Our target is thioredoxin from Eubacteriales.

Target sequence: MAERIHAGDFDSKVLADGTFALVDFYSDSCVPCKRMSPVLAELEESYAGKLYVGKVNIAYEPELVEKYEVSSAPTLVFFKDGKEIQRLTGVQKKADLEKFISENV

Starting nanobody, numbered sequentially along the chain: QVQLQESGGGLVQAGGSLRLSCAASRSTFGIVEVNWYRQPPGMQRELVATITNDGDIDYADSVKGRFTISRDRARNTVYLQMNSLKPEDTGVYYCNAEEDSENGDEEYLYWGQGTQVTVSS

Here is the predicted structure of the unmutated complex.
């Protein structure tokens, strides 16, 4: 299960040099967000040690929502070596995410 | 784009009542859920009440029986009636609306600026 990240630990977990991360910006009431949970769990298992998978609850992390300008959910953001490298909004198919992941591992 | 504006906050004595309004800038046909959150001084934001497009309603345990959420679709407004107010209800109250995208794969998120509620003993 993807680790819940808060504003206070985001930089160290997501933006560290040498880190490849996928962050799911979600809310508890977001119905389409629920469809991403099993996909993210599978990716976390498949890419353990190669990809950090985390999640941010947008209702409770206004600083991160503002910083990353998140205006819809789910919003999936890839970070590599401390920089945003790709952003996808809405529900994503596992195969589409895996194609991008394979190009960056 | 929907803009949300809260109003109705203010200073009230413990045991008193306030009604908050969350007015939307246009028709809310696509809005599937409206939520009230509050942020007490020095604390994290917490969910207070929810009303869905289907009319399902939920409340935080701390406000059940004292707060009532309702909606007036003709005025594009959601209300939070707050009765039997306590000092611990003090905080900034924010409304939030969620709107389904056309294809159903995401929800657009709208927040108001907040309205201050202060309950004195």
């Amino acid at each position: 299960m993807a680790e819940r990240i808060h504003a206070g630990d985001f930089d160290s977990k997501v933006l560290a040099d040498g880190t490849f991360a996928l962050v799911d910006f979600y809310s508890d009431s977001c119905v389409p967000c629920k469809r991403m949970s099993p996909v993210l769990a599978e990716l976390e298992e498949s890419y353990a040690g190669k990809l950090y998978v985390g999640k941010v609850n947008i209702a409770y992390e206004p600083e991160l929502v503002e910083k990353y300008e998140v205006s819809s959910a789910p919003t999936l953001v890839f970070f590599k070596d401390g920089k945003e490298i790709q952003r996808l909004t809405g529900v994503q198919k596992k195969a589409d995410l895996e194609k991008f992941i394979s190009e960056n591992v | 784009q929907v803009q949300l504006q809260e109003s109705g906050g203010g200073l009230v004595q413990a045991g008193g009542s306030l009604r908050l309004s969350c007015a939307a800038s246009r028709s809310t046909f696509g809005i599937v859920e409206v939520n009230w959150y509050r942020q007490p001084p020095g604390m994290q934001r917490e969910l207070v009440a929810t009303i869905t497009n289907d009319g399902d309603i939920d409340y935080a345990d701390s406000v059940k029986g004292r707060f009532t959420i309702s909606r007036d679709r003709a005025r594009n407004t959601v209300y939070l009636q707050m009765n039997s107010l306590k000092p611990e209800d003090t905080g900034v109250y924010y409304c939030n609306a969620e709107e389904d995208s056309e294809n159903g794969d995401e929800e657009y998120l709208y927040w108001g600026q907040g309205t201050q509620v202060t309950v004195s003993s």

Every complex here is a computer model, so the binding outcomes drawn from them are predictions, not measurements.

Introducing D105I+E106V into the binder decreases its predicted affinity. In the binder's CDR3, D105 forms a salt bridge with target R35 and pairs its backbone with target V91, while E106 hydrogen-bonds to target S72. The mutant cannot be placed reliably. Both new residues branch close to the backbone, which might hinder that pairing, but we cannot separate their effects.

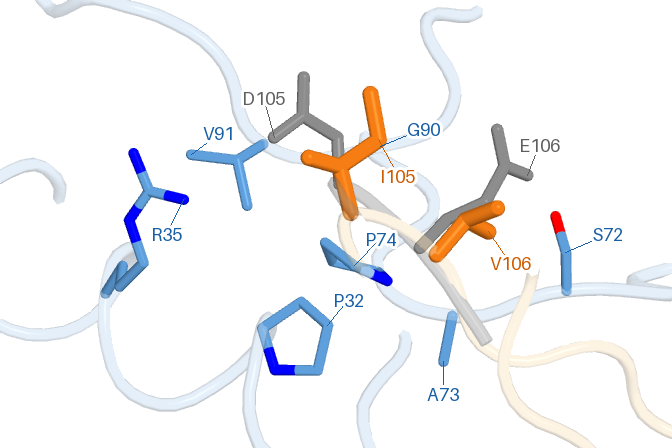
D105I+E106V near target R35, S72 and V91, with old side chains gray, new ones orange and target residues blue. Here and below, any dashes link polar atoms that lie close in one sampled model; only those that persist from model to model count as bonds in the text.

With Y108F+L109D, predicted affinity falls sharply relative to the current lead, still our starting design. Binder Y108 only grazes the target, but L109 rests against target I58, S71 and S72 and shares a backbone hydrogen bond with S71. No dependable pose emerges, plausibly because aspartate brings charge to a spot suited to a hydrocarbon.

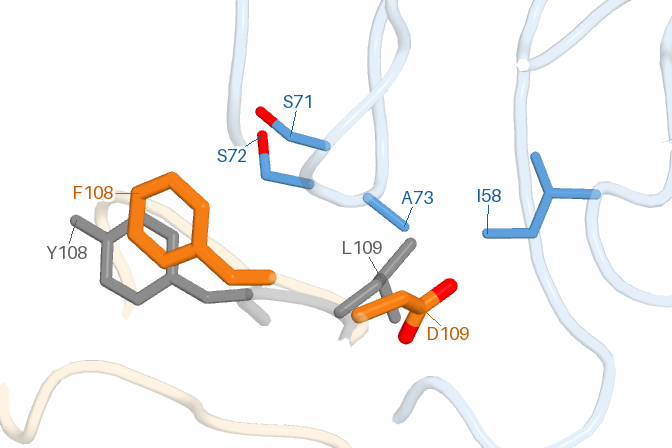
Y108F+L109D laid onto the earlier pose, near target I58, S71 and S72.

If the binder is given L109G, it is expected to bind far worse. Here one change is enough to leave the pose uncertain. Glycine could still make the backbone bond, so I infer that leucine's packing, or its lower flexibility, helps hold this stretch in place.

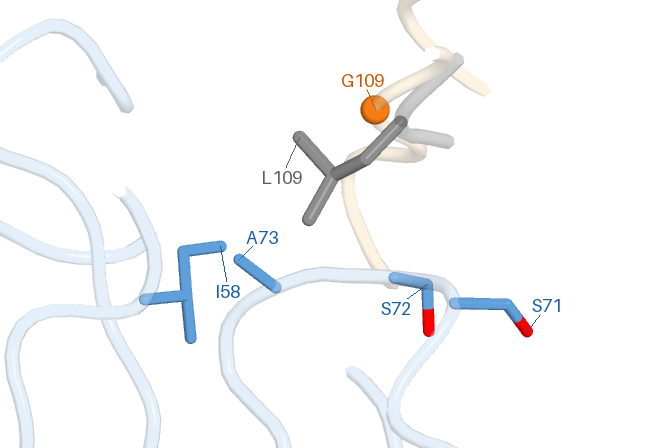
L109G laid onto the earlier pose, beside target I58, S71 and S72.

The combination N35S+E106P+Y108L strongly disfavors binding in the model. Binder N35, in CDR1, has no lasting target contact, and Y108 has little. Proline removes E106's side-chain bond to target S72 and restricts the backbone, making it a suspect, though there is no reliable pose to check.

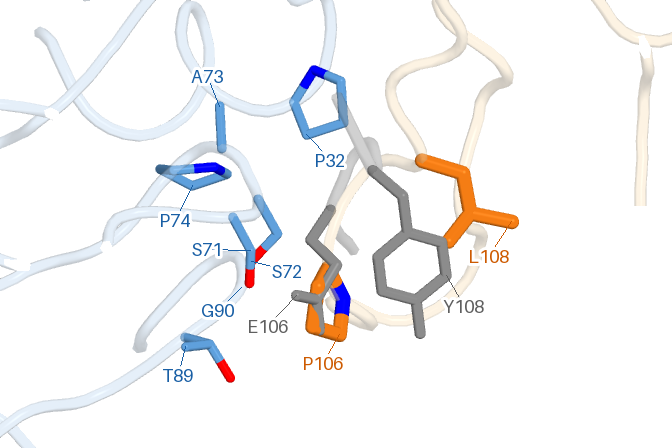
E106P and Y108L near target S71, S72, T89 and G90.

Binding-wise, the L109W variant is predicted to be impaired, and its placement is uncertain. Tryptophan is hydrophobic but much larger than leucine, so the space by target I58 and S71 probably has a size limit.

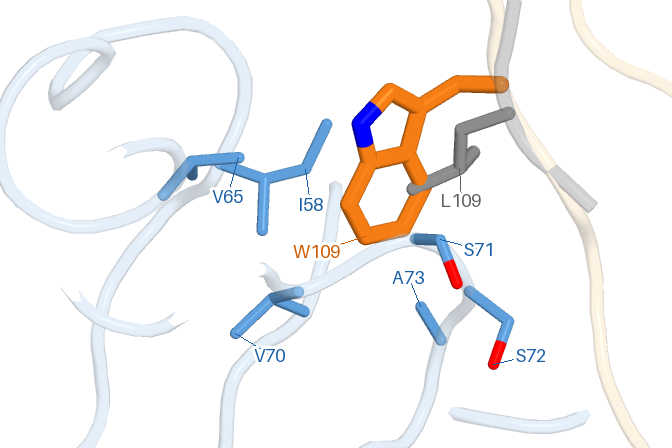
L109W beside target I58, V70, S71 and S72.

Introducing D105L increases the binder's predicted affinity, and this mutant becomes the current lead. The salt bridge to target R35 disappears, while the backbone bond and packing with target V91 remain. So the salt bridge is dispensable. Leucine may be a better neighbor for valine, and cheaper than aspartate to pull out of water.

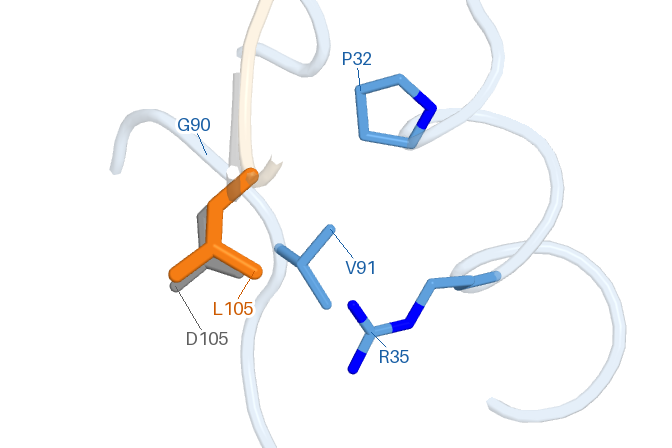
D105L near target R35 and V91.

For L105Y+L109I, modeled affinity drops relative to the current lead. Binder Y105 keeps the contacts with target V91 and adds packing on R35. Binder I109 keeps its backbone bond and trades target V70 for A73, and binder Y108 now leans on target S72. Despite the added contacts we lose ground, and the contacts do not tell us why.

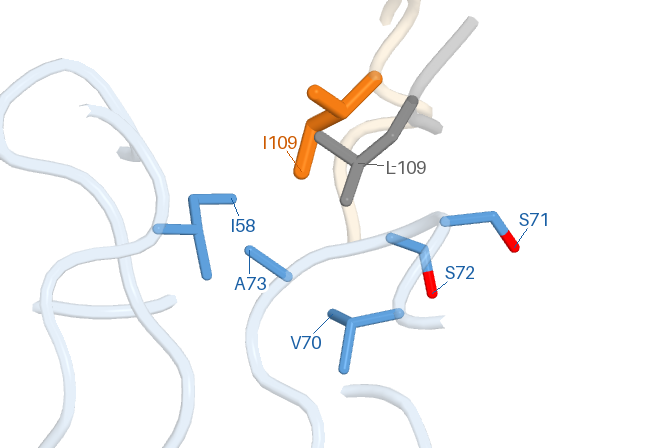
L109I among target I58, V70, S71, S72 and A73.

Given L105M+Y108L+L109E, the binder is predicted to bind much worse, and the model finds no convincing pose. Methionine is a mild replacement for the leucine on target V91. Glutamate beside target I58 seems the likelier problem, echoing the earlier aspartate, although neither acid is tested alone.

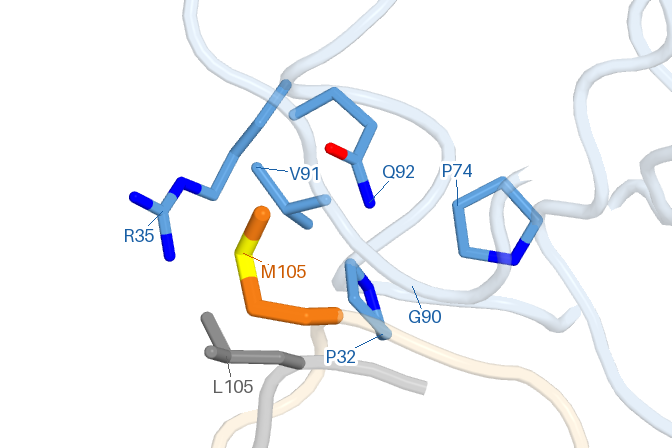
L105M laid onto the earlier pose, near target R35, G90 and V91.

L105W, within the binding loop, is predicted to disfavor binding. Tryptophan makes the same backbone bond and packs on the same target residue, V91, so the contacts leave the loss unexplained. Together with the tyrosine mutant, it suggests that aromatic bulk buys nothing here.

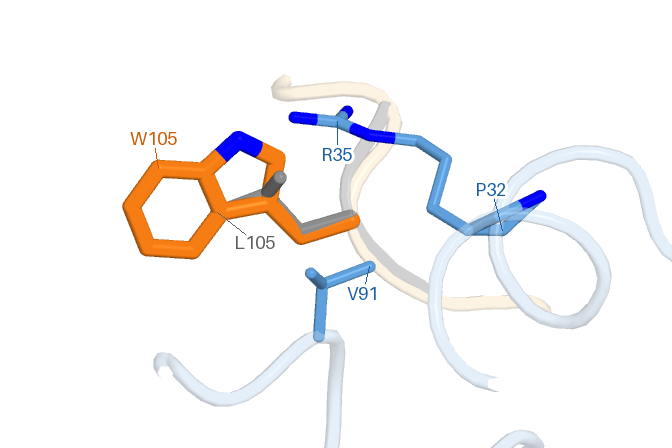
L105W near target P32, R35 and V91.

In predicted binding, the E106L+L109I variant is improved, and we carry both changes forward. Binder L106 gives up the hydrogen bond to target S72 but still lies against G90. Binder I109 retains target I58, S71 and S72, including the backbone bond, and loses V70. Shedding a charge at the interface may help. Notice that L109I has now appeared in both a loss and a gain, so its own contribution is unresolved.

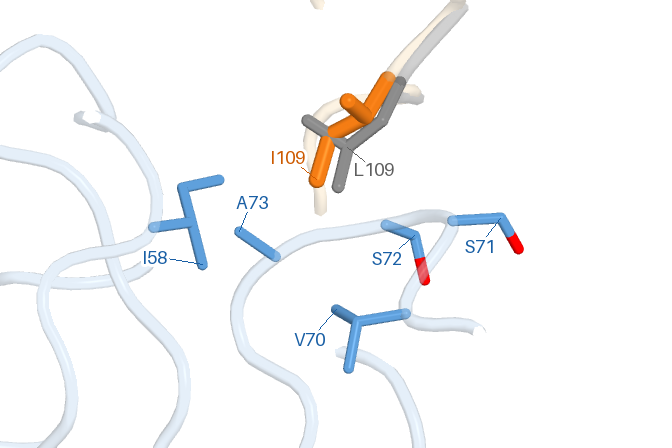
L109I next to target I58, S71 and S72.

Introducing E33D+E98D+L106P greatly decreases predicted affinity and leaves no trustworthy pose. In the current lead, binder E33 hydrogen-bonds to target S29, and binder E98 to both S27 and S29. Aspartate keeps the charge but may be too short to reach. Proline at 106 is an equally plausible cause.

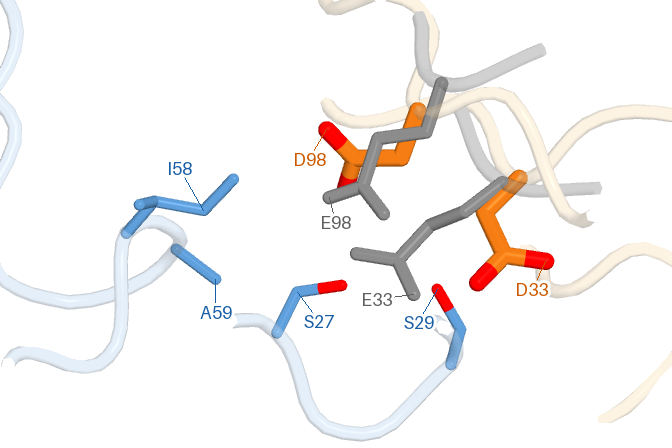
E33D and E98D laid onto the earlier pose, near target S27 and S29.

With G104I, computed affinity falls far below that of the current lead. Binder G104 only brushes target P32 and R35, yet replacing it leaves the pose unsettled. Glycine can adopt backbone angles that other residues resist, so the loop may need it to turn, or may lack room for isoleucine.

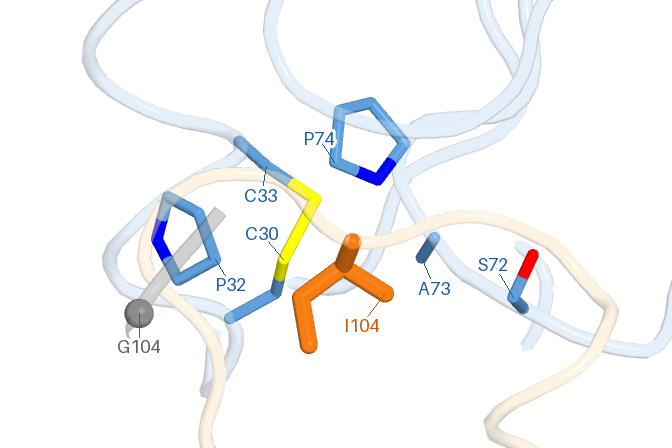
G104I laid onto the earlier pose, near target C30, P32 and C33.

If we give the binder G104D+I109V, it is predicted to bind worse. Binder D104 still scarcely meets the target. The smaller V109 keeps its backbone bond to target S71 but stops packing against it. Elsewhere, binder L106 picks up target T89, while binder E33 and L47 lose their packing on target S29 and Y60, respectively. Either a strained loop or a looser fit could be responsible.

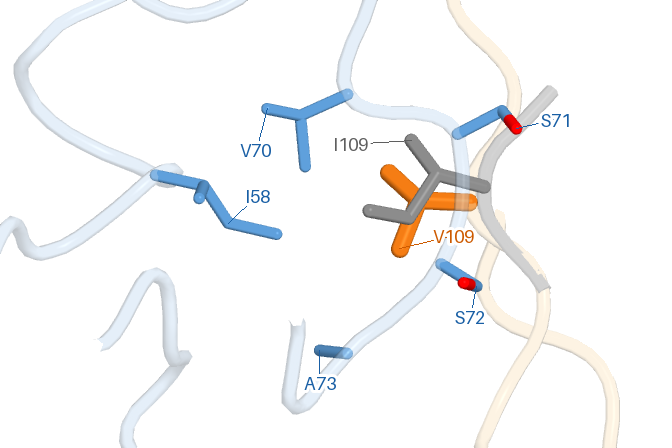
I109V beside target I58, S71 and S72.

E98Y+D100L+E107V, all within CDR3, favors binding in the model and gives us a new current lead. Binder Y98 exchanges hydrogen bonds to the two target serines for packing on S27 and I58. Binder L100 reaches target P32, where aspartate had no steady contact. Binder V107 lets go of P32, packs on target C30 and A73, and preserves the backbone bond to A73. Binder D58 also gains a hydrogen bond to target Y60, and binder I109 now touches target V70. Three acids have given way to residues that plausibly suit this largely nonpolar surface, but the credit belongs to the set.

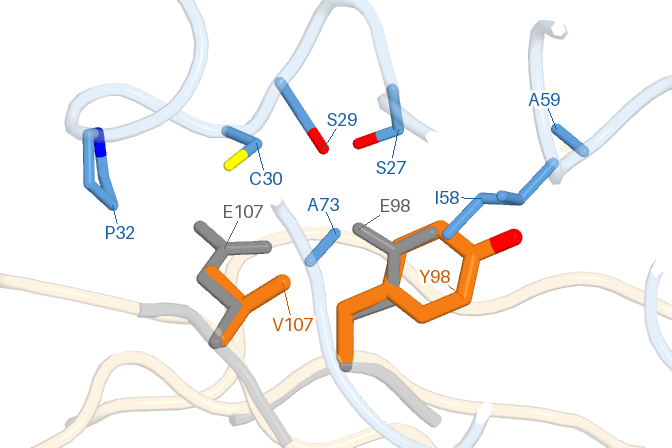
E98Y and E107V near target S27, C30, I58 and A73.

As for binding, the I109H variant is predicted to be severely impaired, with no reliable placement. Isoleucine sits against target I58, V70, S71 and S72. A flat, polar ring is probably a poor substitute, consistent with this position's apparent taste for medium-sized aliphatic side chains.

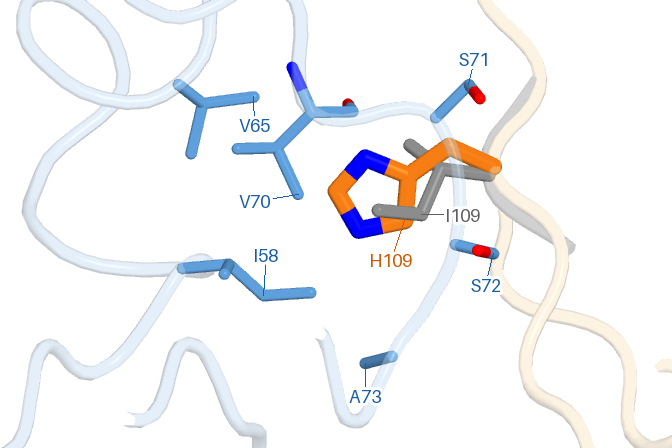
I109H laid onto the earlier pose, among target I58, V70, S71 and S72.

Introducing Y98R+L100V sharply decreases predicted affinity, and again the pose is in doubt. Arginine would put a long, positive side chain where tyrosine meets target S27 and I58, and valine may fall short of target P32. Either could undo the fit.

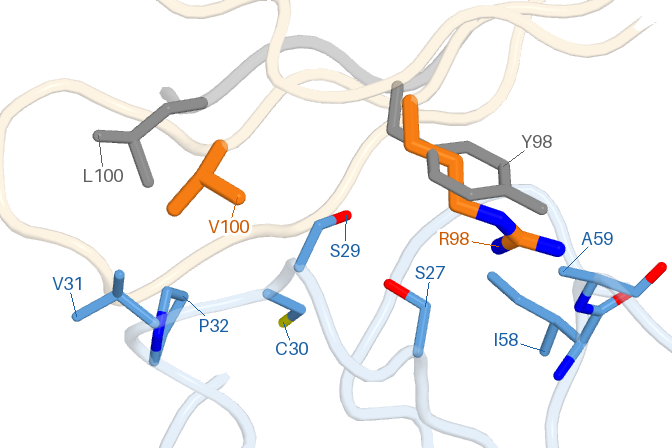
Y98R+L100V laid onto the earlier pose, near target S27, P32 and I58.

With N53S+E102D, predicted affinity rises relative to the current lead, and we keep both changes. Neither binder position, 53 in CDR2 or 102 in CDR3, holds a steady target contact before or after. An effect on loop shape is possible, but the contacts offer no explanation.

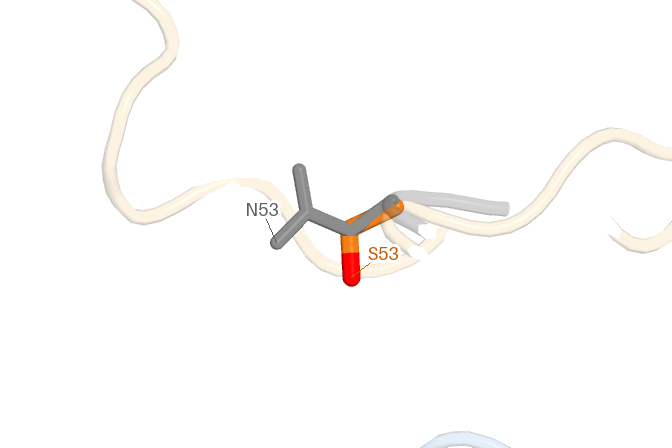
N53S, with no target residue close enough to be drawn.

That mutant is our best overall. It carries N53S+E98Y+D100L+E102D+D105L+E106L+E107V+L109I, has a confidently modeled interface, and is predicted to bind far better than the starting nanobody.

Final sequence: QVQLQESGGGLVQAGGSLRLSCAASRSTFGIVEVNWYRQPPGMQRELVATITSDGDIDYADSVKGRFTISRDRARNTVYLQMNSLKPEDTGVYYCNAYELSDNGLLVYIYWGQGTQVTVSS

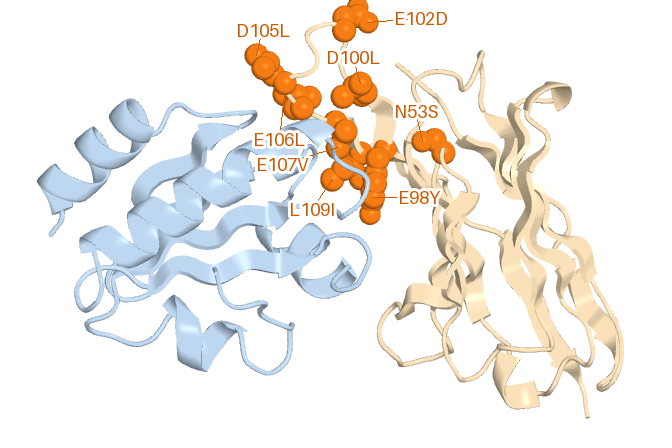
The final complex, with the target pale blue, the binder pale orange and side chains that differ from the start as orange spheres.

So what does this thioredoxin want? The predictions favor a CDR3 anchored by backbone hydrogen bonds from binder positions 105, 107 and 109 to target V91, A73 and S71, respectively, with moderately sized hydrophobic side chains around them. That means leucine at 105, and leucine or isoleucine at 109. As members of successful combinations, they also favor binder Y98 on target S27 and I58, L100 on P32, L106 on G90, and V107 on C30 and A73.

Polar contacts complete the modeled interface: binder E33 bonds to target S29, binder D58 to target Y60, and binder Y37 and Y98 to the backbone of target A59. Framework residues L47 and Q44 rest on target Y60 and E63.

The predictions argue for keeping the binder's glycine at 104, and against glycine, histidine or tryptophan at 109 and tryptophan at 105. Acids at 109, proline at 106 and arginine at 98 also look risky, though we see them only alongside other changes.